# Fitting a helical minibinder to a transglycosylase SLT domain

The site considered here, on a transglycosylase SLT domain-containing protein from Desulfobacterales, poses a problem of mixed chemistry. Tryptophan and leucine side chains lie among arginines, a lysine and an aspartate, spread over helices and an adjoining loop. A binder must cover the nonpolar surface without stranding these charges away from water or a partner.

Target sequence: MPFYYPQFKDLISQTLKSMELYSESAVNLLLGTAAQESGFGTYIRQIRGPARGVFQCEPATELDIWDNYLRYKLELADRILRVTGVKHPSATHLETHLDYQIALCRVHYLRVKASLPAADDIPGLAAYWKRHYNTALGAGTVDQFIDNYRKYCTTP

Starting binder, 84 residues: SEEEKIKEKLRKLLEQIIELSEEIENSPNMSEEEIKKYMEQLENLQKEIEKLKEEVKDNEDLRARAMLLLLFIKFKIKFLRKMQ

Predicted structure:
Amino acid sequence: MPFYYPQFKDLISQTLKSMELYSESAVNLLLGTAAQESGFGTYIRQIRGPARGVFQCEPATELDIWDNYLRYKLELADRILRVTGVKHPSATHLETHLDYQIALCRVHYLRVKASLPAADDIPGLAAYWKRHYNTALGAGTVDQFIDNYRKYCTTP
Amino acid sequence: SEEEKIKEKLRKLLEQIIELSEEIENSPNMSEEEIKKYMEQLENLQKEIEKLKEEVKDNEDLRARAMLLLLFIKFKIKFLRKMQ
């Protein structure tokens, strides 16, 4: 069963506010990313590969974020550990700690120089996801992201 | 080189910290003596990393590696103190 949209949106918003990285654009980008990557939380583990959680983060990407980005941003690193309760990188946490998954997905996008599209620019958010997140075998499309966003990110 | 030797030490210490942290997480019913053992191990790692951090204070990259390791240790020590 996919997430209940209002509750998942609230969790993303709370987590991003606690990290001091909140914007409506970031919330909608993460909502769309979860919609596309996991069917809005329909699964938490890749069937044939290493990706984990509702944003399908790989353990290698997790370690790269810590070793090559967060170690130069120790206030942000400290805030993530406090907010999520995770005390070290672990592939298990990528499946079991939803707020940690949110935090890492946000930081993954934070490493991108390009500014976020406007919060209501769903095609722009889809293009941003396609360009900067869907880097592996790249099967997902901008249209799929848009369709999945509109399917899941709605009040029942 | 001396820089490369210190980098390798920090990499091995990261592995030790992750292994120790996972061992602690998988031991939910630790005795007081087990908690003391883990605390001593973390404090020894902390001391070693503080020494390395001072040795490399002029190398931004190596200092940042040491500081990240100290952050992980800090939170694990806090975790163990709450269990006492």
């Amino acid at each position: 069963m996919p997430f209940y949209y209002p509750q998942f949106k609230d969790l993303i918003s709370q987590t991003l506010k606690s990290m001091e990285l909140y914007s409506e654009s970031a919330v909608n980008l993460l909502l769309g990313t979860a919609a596309q990557e996991s069917g809005f939380g329909t699964y938490i583990r890749q069937i044939r590969g290493p990706a984990r959680g509702v944003f399908q983060c790989e353990p290698a990407t997790e370690l790269d974020i810590w070793d090559n980005y967060l170690r130069y941003k120790l206030e942000l690193a400290d805030r993530i550990l406090r907010v999520t309760g995770v005390k070290h990188p672990s592939a298990t946490h990528l499946e079991t700690h939803l707020d940690y998954q949110i935090a890492l997905c946000r930081v993954h996008y934070l490493r991108v120089k390009a500014s976020l599209p406007a919060a209501d620019d769903i095609p722009g958010l889809a293009a941003y996801w396609k360009r900067h997140y869907n880097t592996a075998l790249g099967a997902g499309t901008v249209d799929q992201f848009i369709d999945n966003y509109r399917k899941y990110c709605t009040t029942p | 080189s001396e820089e490369e030797k210190i980098k390798e030490k920090l990499r091995k210490l990261l592995e030790q910290i992750i292994e120790l942290s996972e061992e602690i997480e998988n031991s939910p019913n630790m005795s007081e003596e087990e908690i003391k053992k883990y605390m001593e191990q973390l404090e020894n790692l902390q001391k070693e990393i503080e020494k390395l951090k001072e040795e490399v204070k002029d190398n931004e990259d190596l200092r940042a590696r040491a500081m990240l390791l100290l952050l992980f240790i800090k939170f694990k020590i806090k975790f163990l103190r709450k269990m006492q």

All structures and binding outcomes here come from computational prediction, and none has been measured in the laboratory.

The binder's third helix makes most of the starting contacts, running from target Arg71 and Tyr72, past Trp66 and Leu81, to the loop bearing Lys87 and His88. Its first helix also reaches His88. Each variant is made from, and compared with, the best design so far, called the working design.

## The helical face around target Arg71

The first variant changes binder Asp61 to Gln and Met67 to Ala. Asp61 forms a salt bridge and a backbone hydrogen bond with target Arg71 and a hydrogen bond with Tyr72, while Met67 rests on target Leu74. The predicted grip loosens greatly, and no reliable bound arrangement emerges. Gln lacks the charge for a salt bridge and Ala has little reach, so either change could be responsible.

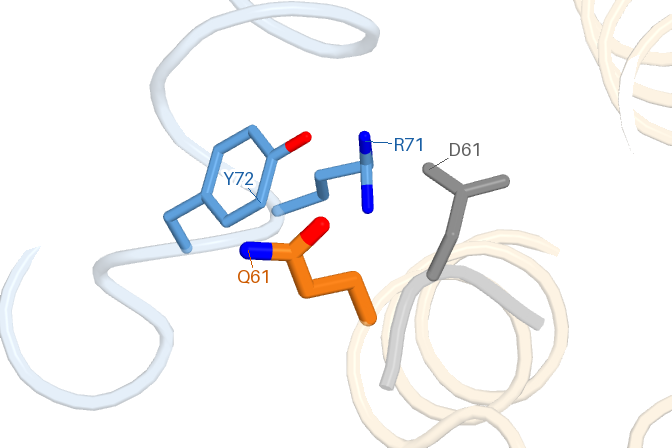
Binder Asp61 to Gln beside target Arg71 and Tyr72, with the old side chain in gray, the new one in orange and target residues in blue. Here and below, any dashes link polar atoms that lie close in one sampled model; the text follows the consensus of the predictions, so the two can differ.

The next variant changes binder Glu25 to Tyr, Leu68 to Tyr and Leu71 to Lys. Glu25 only grazes target His88 and His93, Leu68 lies against Trp66 and Arg71, and Leu71 covers Ala77, Asp78 and Leu81. The modelled bond is far weaker than in the working design, and the binder's placement becomes uncertain. Lys puts a charge on a largely nonpolar patch, which may cost more than nearby target Asp78 repays, and Tyr68 may crowd its site.

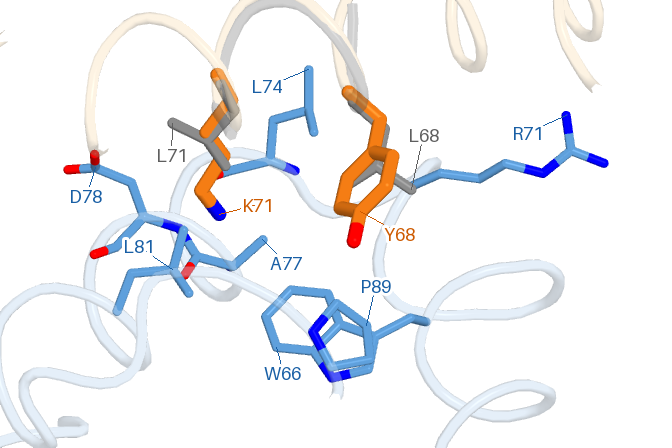
Binder Leu68 to Tyr and Leu71 to Lys, overlaid on the earlier pose, near target Trp66, Arg71, Asp78 and Leu81.

The same two binder positions facing target His88 and Trp66 then take different changes, Glu25 to Lys and Leu68 to Phe. The pair is predicted to be strongly affinity-reducing, again without a dependable complex. Phe keeps position 68 nonpolar, so its shape may be the difficulty, although Lys25 also brings positive charge toward the loop holding target Lys87.

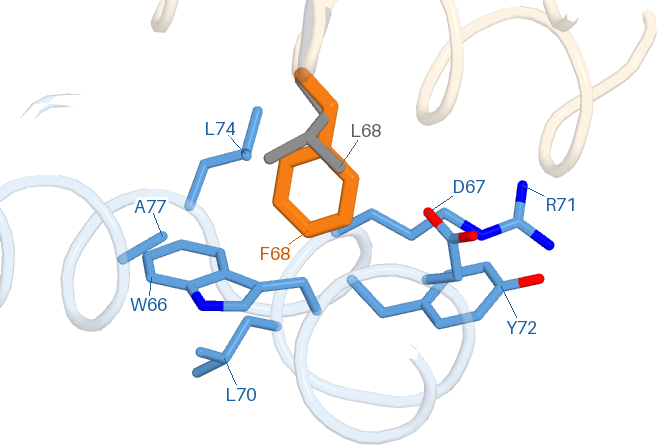
Binder Leu68 to Phe, overlaid on the earlier pose, among target Trp66, Leu70, Arg71 and Leu74.

## The third helix, between target Lys87 and Arg71

Binder Phe75 lies across target Asp78, Leu81, Arg82 and Lys87, and binder Lys76 also touches Lys87. The changes are Phe75 to His and Lys76 to Asn. Predicted engagement intensifies greatly, and this variant becomes the working design. His75 still packs against target Leu81 and Arg82 and adds a hydrogen bond to Asp78. Target Lys87 keeps contact with Asn76 and gains both packing from binder Phe79 and a salt bridge with binder Glu25. A polar ring probably suits this charged edge, and removing the binder's lysine may let Lys87 settle among its new partners, but the two contributions cannot be separated.

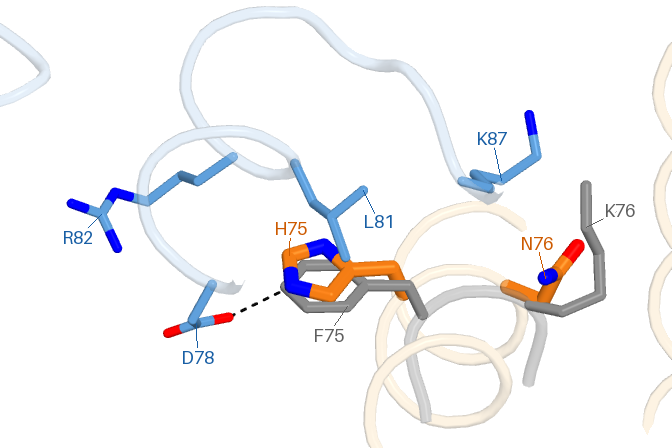
Binder Phe75 to His and Lys76 to Asn, with target Asp78, Leu81, Arg82 and Lys87.

Binder Arg65 packs against target Arg71, bringing like charges close, and binder Met67 touches Leu74. With Arg65 to Met and Met67 to Leu, the variant is expected to bind about as well as the working design, and it is not kept. Both new side chains retain the old packing partners. Removing the like charge brings no evident benefit, perhaps because water screens it.

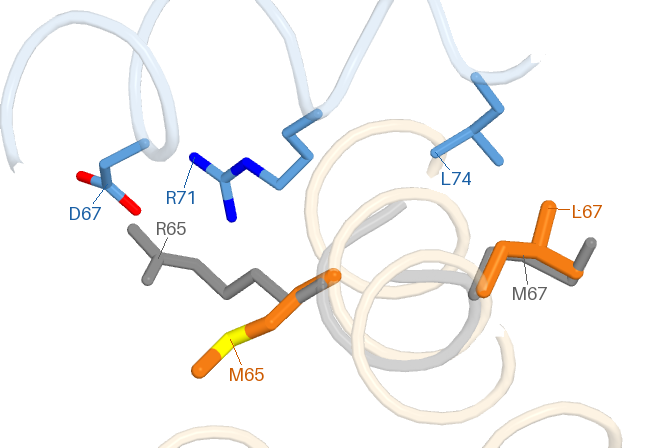
Binder Arg65 to Met and Met67 to Leu, with target Asp67, Arg71 and Leu74.

Another variant combines binder Arg65 to Leu, Leu71 to Gln and Asn76 to Leu, at the contacts with target Arg71, the Ala77 and Leu81 patch, and Lys87, respectively. The computed grip loosens sharply, leaving no trustworthy pose. This is the second polar replacement of binder Leu71 to accompany a large loss, which suggests a need for nonpolar cover there. Leu76 may also be a poor neighbour for the charged end of target Lys87.

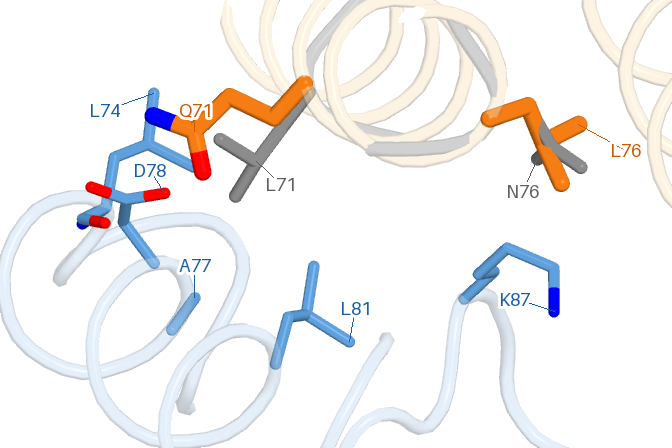
Binder Leu71 to Gln and Asn76 to Leu, overlaid on the earlier pose, with target Ala77, Asp78, Leu81 and Lys87.

Binder Glu22 brushes target His88 and Ser90, while binder Ala64 sits against Arg71 and Tyr72. After Glu22 to Asn and Ala64 to Asp, the predicted bond is weaker than in the working design. Asn22 gains a hydrogen bond to target His88, but Asp64 touches only Arg71, without a salt bridge, and binder Asp61 loses its hydrogen bond to Tyr72. A larger, charged side chain at position 64 probably disturbs a close fit.

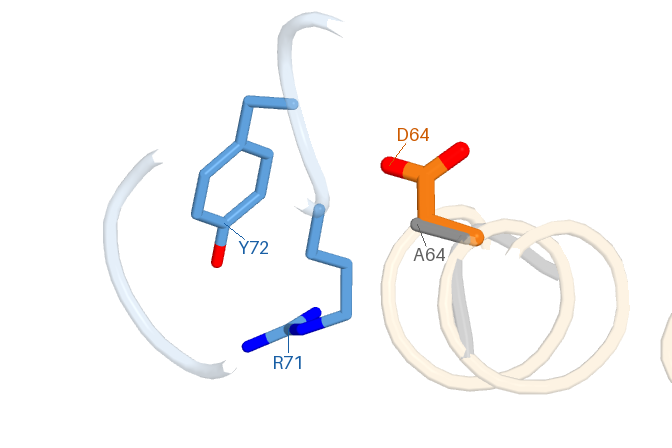
Binder Ala64 to Asp beside target Arg71 and Tyr72.

The following variant changes binder Glu19 to Ala, Arg65 to Phe and Leu68 to Ile. Glu19 has no lasting target contact, Arg65 lies on target Arg71, and Leu68 now touches Trp66, Arg71 and Leu74. The set is predicted to be affinity-enhancing, and all three changes enter the working design. Ala19 stays clear of the target, Phe65 and Ile68 keep their predecessors' packing partners, and binder Asp61 loses its backbone hydrogen bond to Arg71. The contacts therefore do not explain the gain. Ile may fit more closely, an aromatic ring can pair with arginine, and Ala favours helices, but none of these effects is isolated.

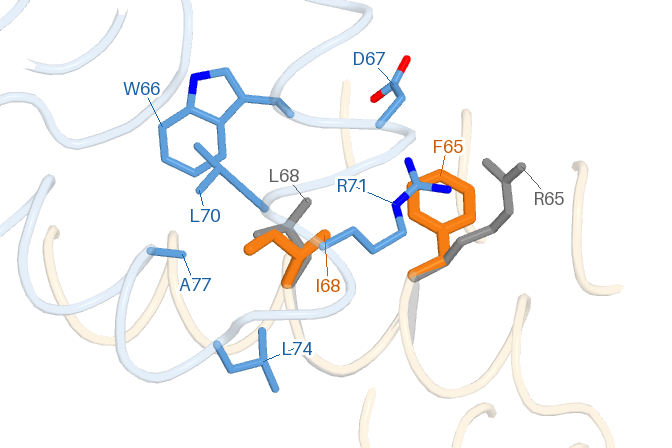
Binder Leu68 to Ile and Arg65 to Phe, near target Trp66, Leu70, Arg71 and Leu74.

## The target's His88 loop and its surroundings

Binder Ile18 rests on target His88, whereas binder Glu60 has no stable contact. With Ile18 to Phe and Glu60 to Tyr, predicted engagement fades. Phe18 reaches target Pro89 as well as His88, and Tyr60 meets Tyr72, while binder His75 loses a contact it has been making with Lys87. Added contact need not mean a better fit, and the larger rings may slightly unseat the binder.

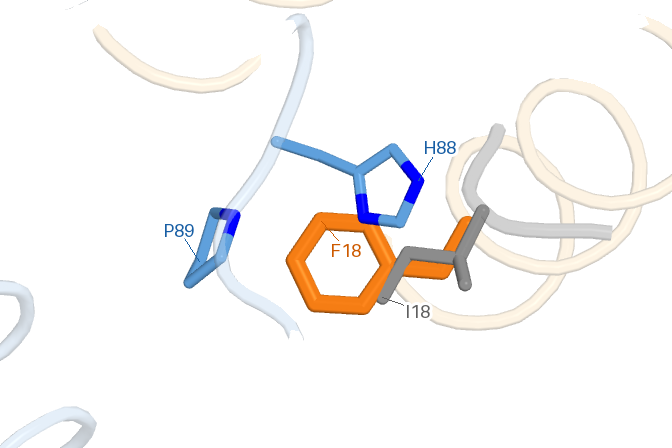
Binder Ile18 to Phe against target His88 and Pro89.

The changes binder Ile18 to Asn, Asp61 to Ser and Phe72 to Asp span the interface. Ile18 touches target His88, Asp61 hydrogen-bonds to Tyr72, and Phe72 nestles among Trp66, Leu81, His88 and Pro89. The variant is expected to bind far less avidly than the working design, and no convincing complex forms in the model. Placing a carboxylate in the largely nonpolar site of Phe72 is a likely cause, though the other changes may contribute.

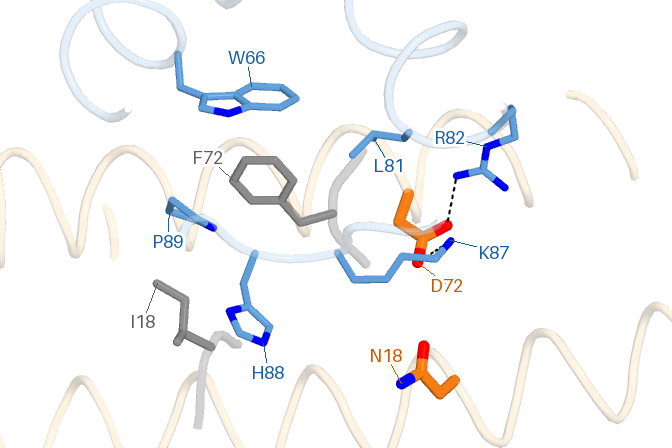
Binder Phe72 to Asp and Ile18 to Asn, with target Trp66, Leu81, His88 and Pro89.

Next come binder Glu22 to Leu, Phe72 to Met and His75 to Leu. Glu22 skims target His88, Phe72 lies between Trp66 and the loop, and His75 hydrogen-bonds to Asp78 while touching Leu81, Arg82 and Lys87. The modelled grip loosens greatly, and the pose is unresolved. Hydrophobicity alone appears insufficient, since Met lacks the broad face of a ring and the Leu side chain cannot hydrogen-bond to target Asp78.

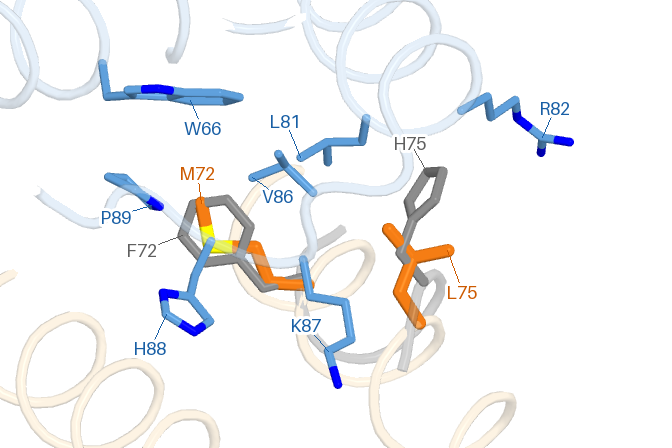
Binder Phe72 to Met and His75 to Leu, with target Trp66, Leu81, Arg82, Lys87 and His88.

A more conservative variant changes binder Ile18 to Met, Phe65 to Leu and Phe79 to Leu, at contacts with target His88, Arg71 and Lys87, respectively. The computed bond is weaker than in the working design. Each replacement keeps its partner, yet binder His75 and Asn76 both lose contact with target Lys87. Phe79 may help hold that lysine in place, or Met18 may seat the loop differently.

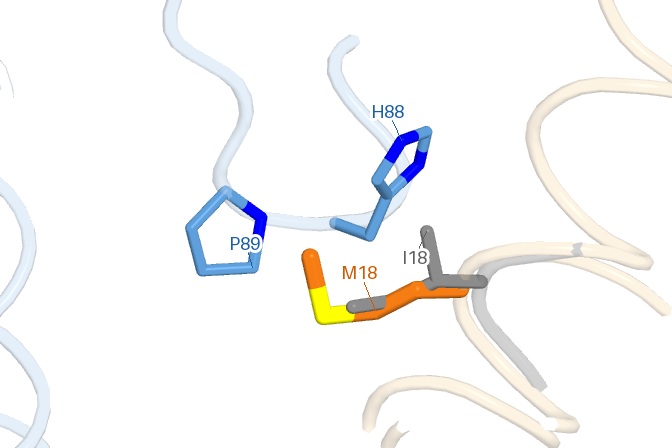
Binder Ile18 to Met beside target His88 and Pro89.

Binder Phe72 to Tyr and Phe79 to Gln alter the ring surrounded by target Trp66, Leu81, His88 and Pro89 and the ring lying on Lys87. The pair is predicted to be strongly affinity-reducing, with no secure placement of the binder. The site around position 72 may have neither room nor a partner for a hydroxyl, and Gln79 offers less nonpolar surface to the target lysine's hydrocarbon chain.

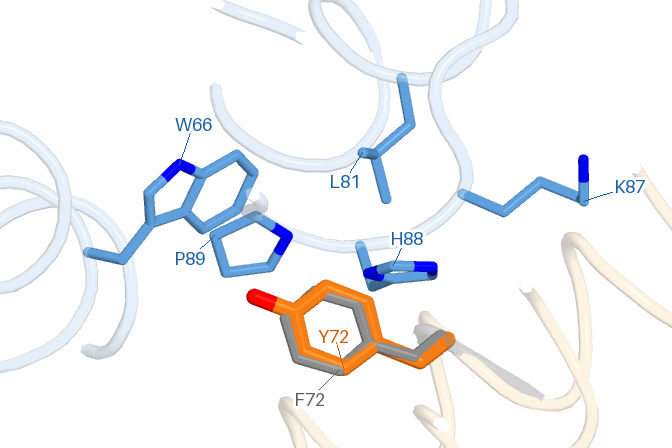
Binder Phe72 to Tyr, overlaid on the earlier pose, among target Trp66, Leu81, His88 and Pro89.

## The contacts at target Trp66, Arg71 and Lys87

Binder Phe65 covers target Arg71, Ile68 meets Trp66, Arg71 and Leu74, and binder Lys78 has only a glancing contact with Arg82. With Phe65 to Gly, Ile68 to Glu and Lys78 to Met, predicted engagement fades sharply and no credible pose remains. Glu68 probably buries a charge against nonpolar side chains, while Gly removes packing and tends to destabilize a helix.

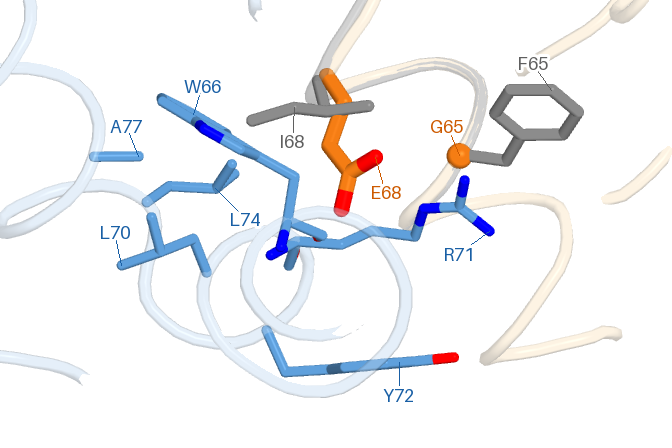
Binder Ile68 to Glu and Phe65 to Gly, overlaid on the earlier pose, near target Trp66, Arg71 and Leu74.

Another variant changes binder Phe65 to Tyr and Ile68 to Tyr, at those same contacts around target Arg71 and Trp66. It is expected to bind far less avidly than the working design. Tyr68 keeps the partners of Ile68, but the binder shifts and Tyr65 has no persistent target contact. Binder Ile18 and Ser21 lose their packing and hydrogen bond with target His88, and Asp61 loses its hydrogen bond to Tyr72. A ring at position 68 may lever the binder out of position, consistent with both earlier variants carrying one there.

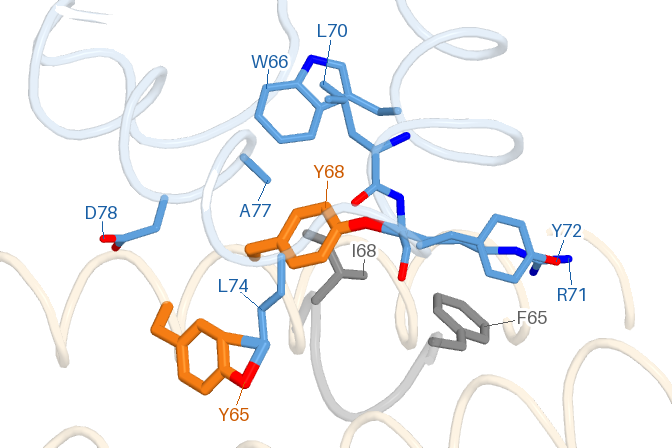
Binder Ile68 to Tyr and Phe65 to Tyr, with target Trp66, Arg71, Tyr72 and Leu74.

Binder Glu25 packs against target Lys87 and forms a salt bridge with it, while Phe65 lies on Arg71. Under Glu25 to Asp and Phe65 to Arg, the predicted grip neither tightens nor loosens appreciably, and the working design stands. Asp25 preserves the salt bridge, and binder Ser21 gains a hydrogen bond to Lys87 as His75 loses contact with it. Arg65 packs on target Arg71 again despite the like charge. Unless the changes offset each other, either acid serves at position 25, and Phe65 alone is unlikely to explain the earlier gain.

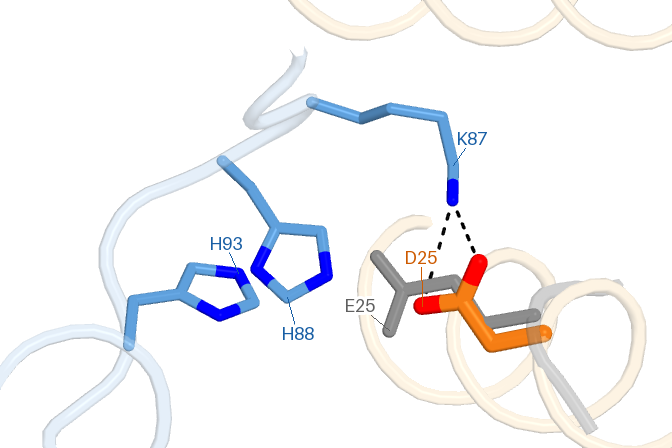
Binder Glu25 to Asp, with target Lys87, His88 and His93.

## The assembled interface

The best design carries Glu19 to Ala, Arg65 to Phe, Leu68 to Ile, Phe75 to His and Lys76 to Asn. It is predicted to bind far better than the starting binder, with a confidently modelled interface.

Final sequence: SEEEKIKEKLRKLLEQIIALSEEIENSPNMSEEEIKKYMEQLENLQKEIEKLKEEVKDNEDLRAFAMILLLFIKHNIKFLRKMQ

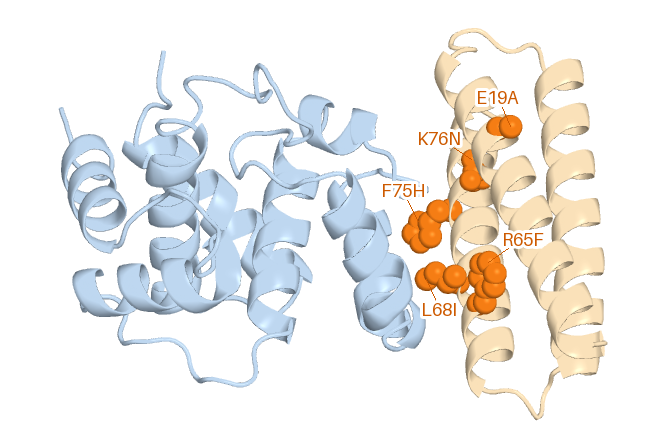
The whole final complex, with the target in pale blue, the binder in pale orange and side chains that differ from the start as orange spheres.

## What this target wants from a binder

Because every variant combines changes, preferences at single positions are inferences. The predictions favor a nonpolar centre on the binder's third helix: Ile or Leu at 68 against target Trp66 and Leu74, Leu at 71 over Ala77 and Leu81, and Phe at 72 between Trp66 and the loop. Every variant that puts a ring or charge at 68, a polar residue at 71, or anything but Phe at 72 fares far worse.

Around this centre they favor matched polar groups. Binder His75 and Lys74 pair with target Asp78, while Asn76, Phe79 and an acid at 25 surround target Lys87, where added positive charge is probably best avoided. Binder Ile18 and Ser21 hold target His88. At the other end, the predictions favor Asp61 and a small Ala64 beside target Tyr72, with Phe, Met or Arg tolerated at 65 and Met or Leu at 67. They give no support to adding bulk merely to gain contacts.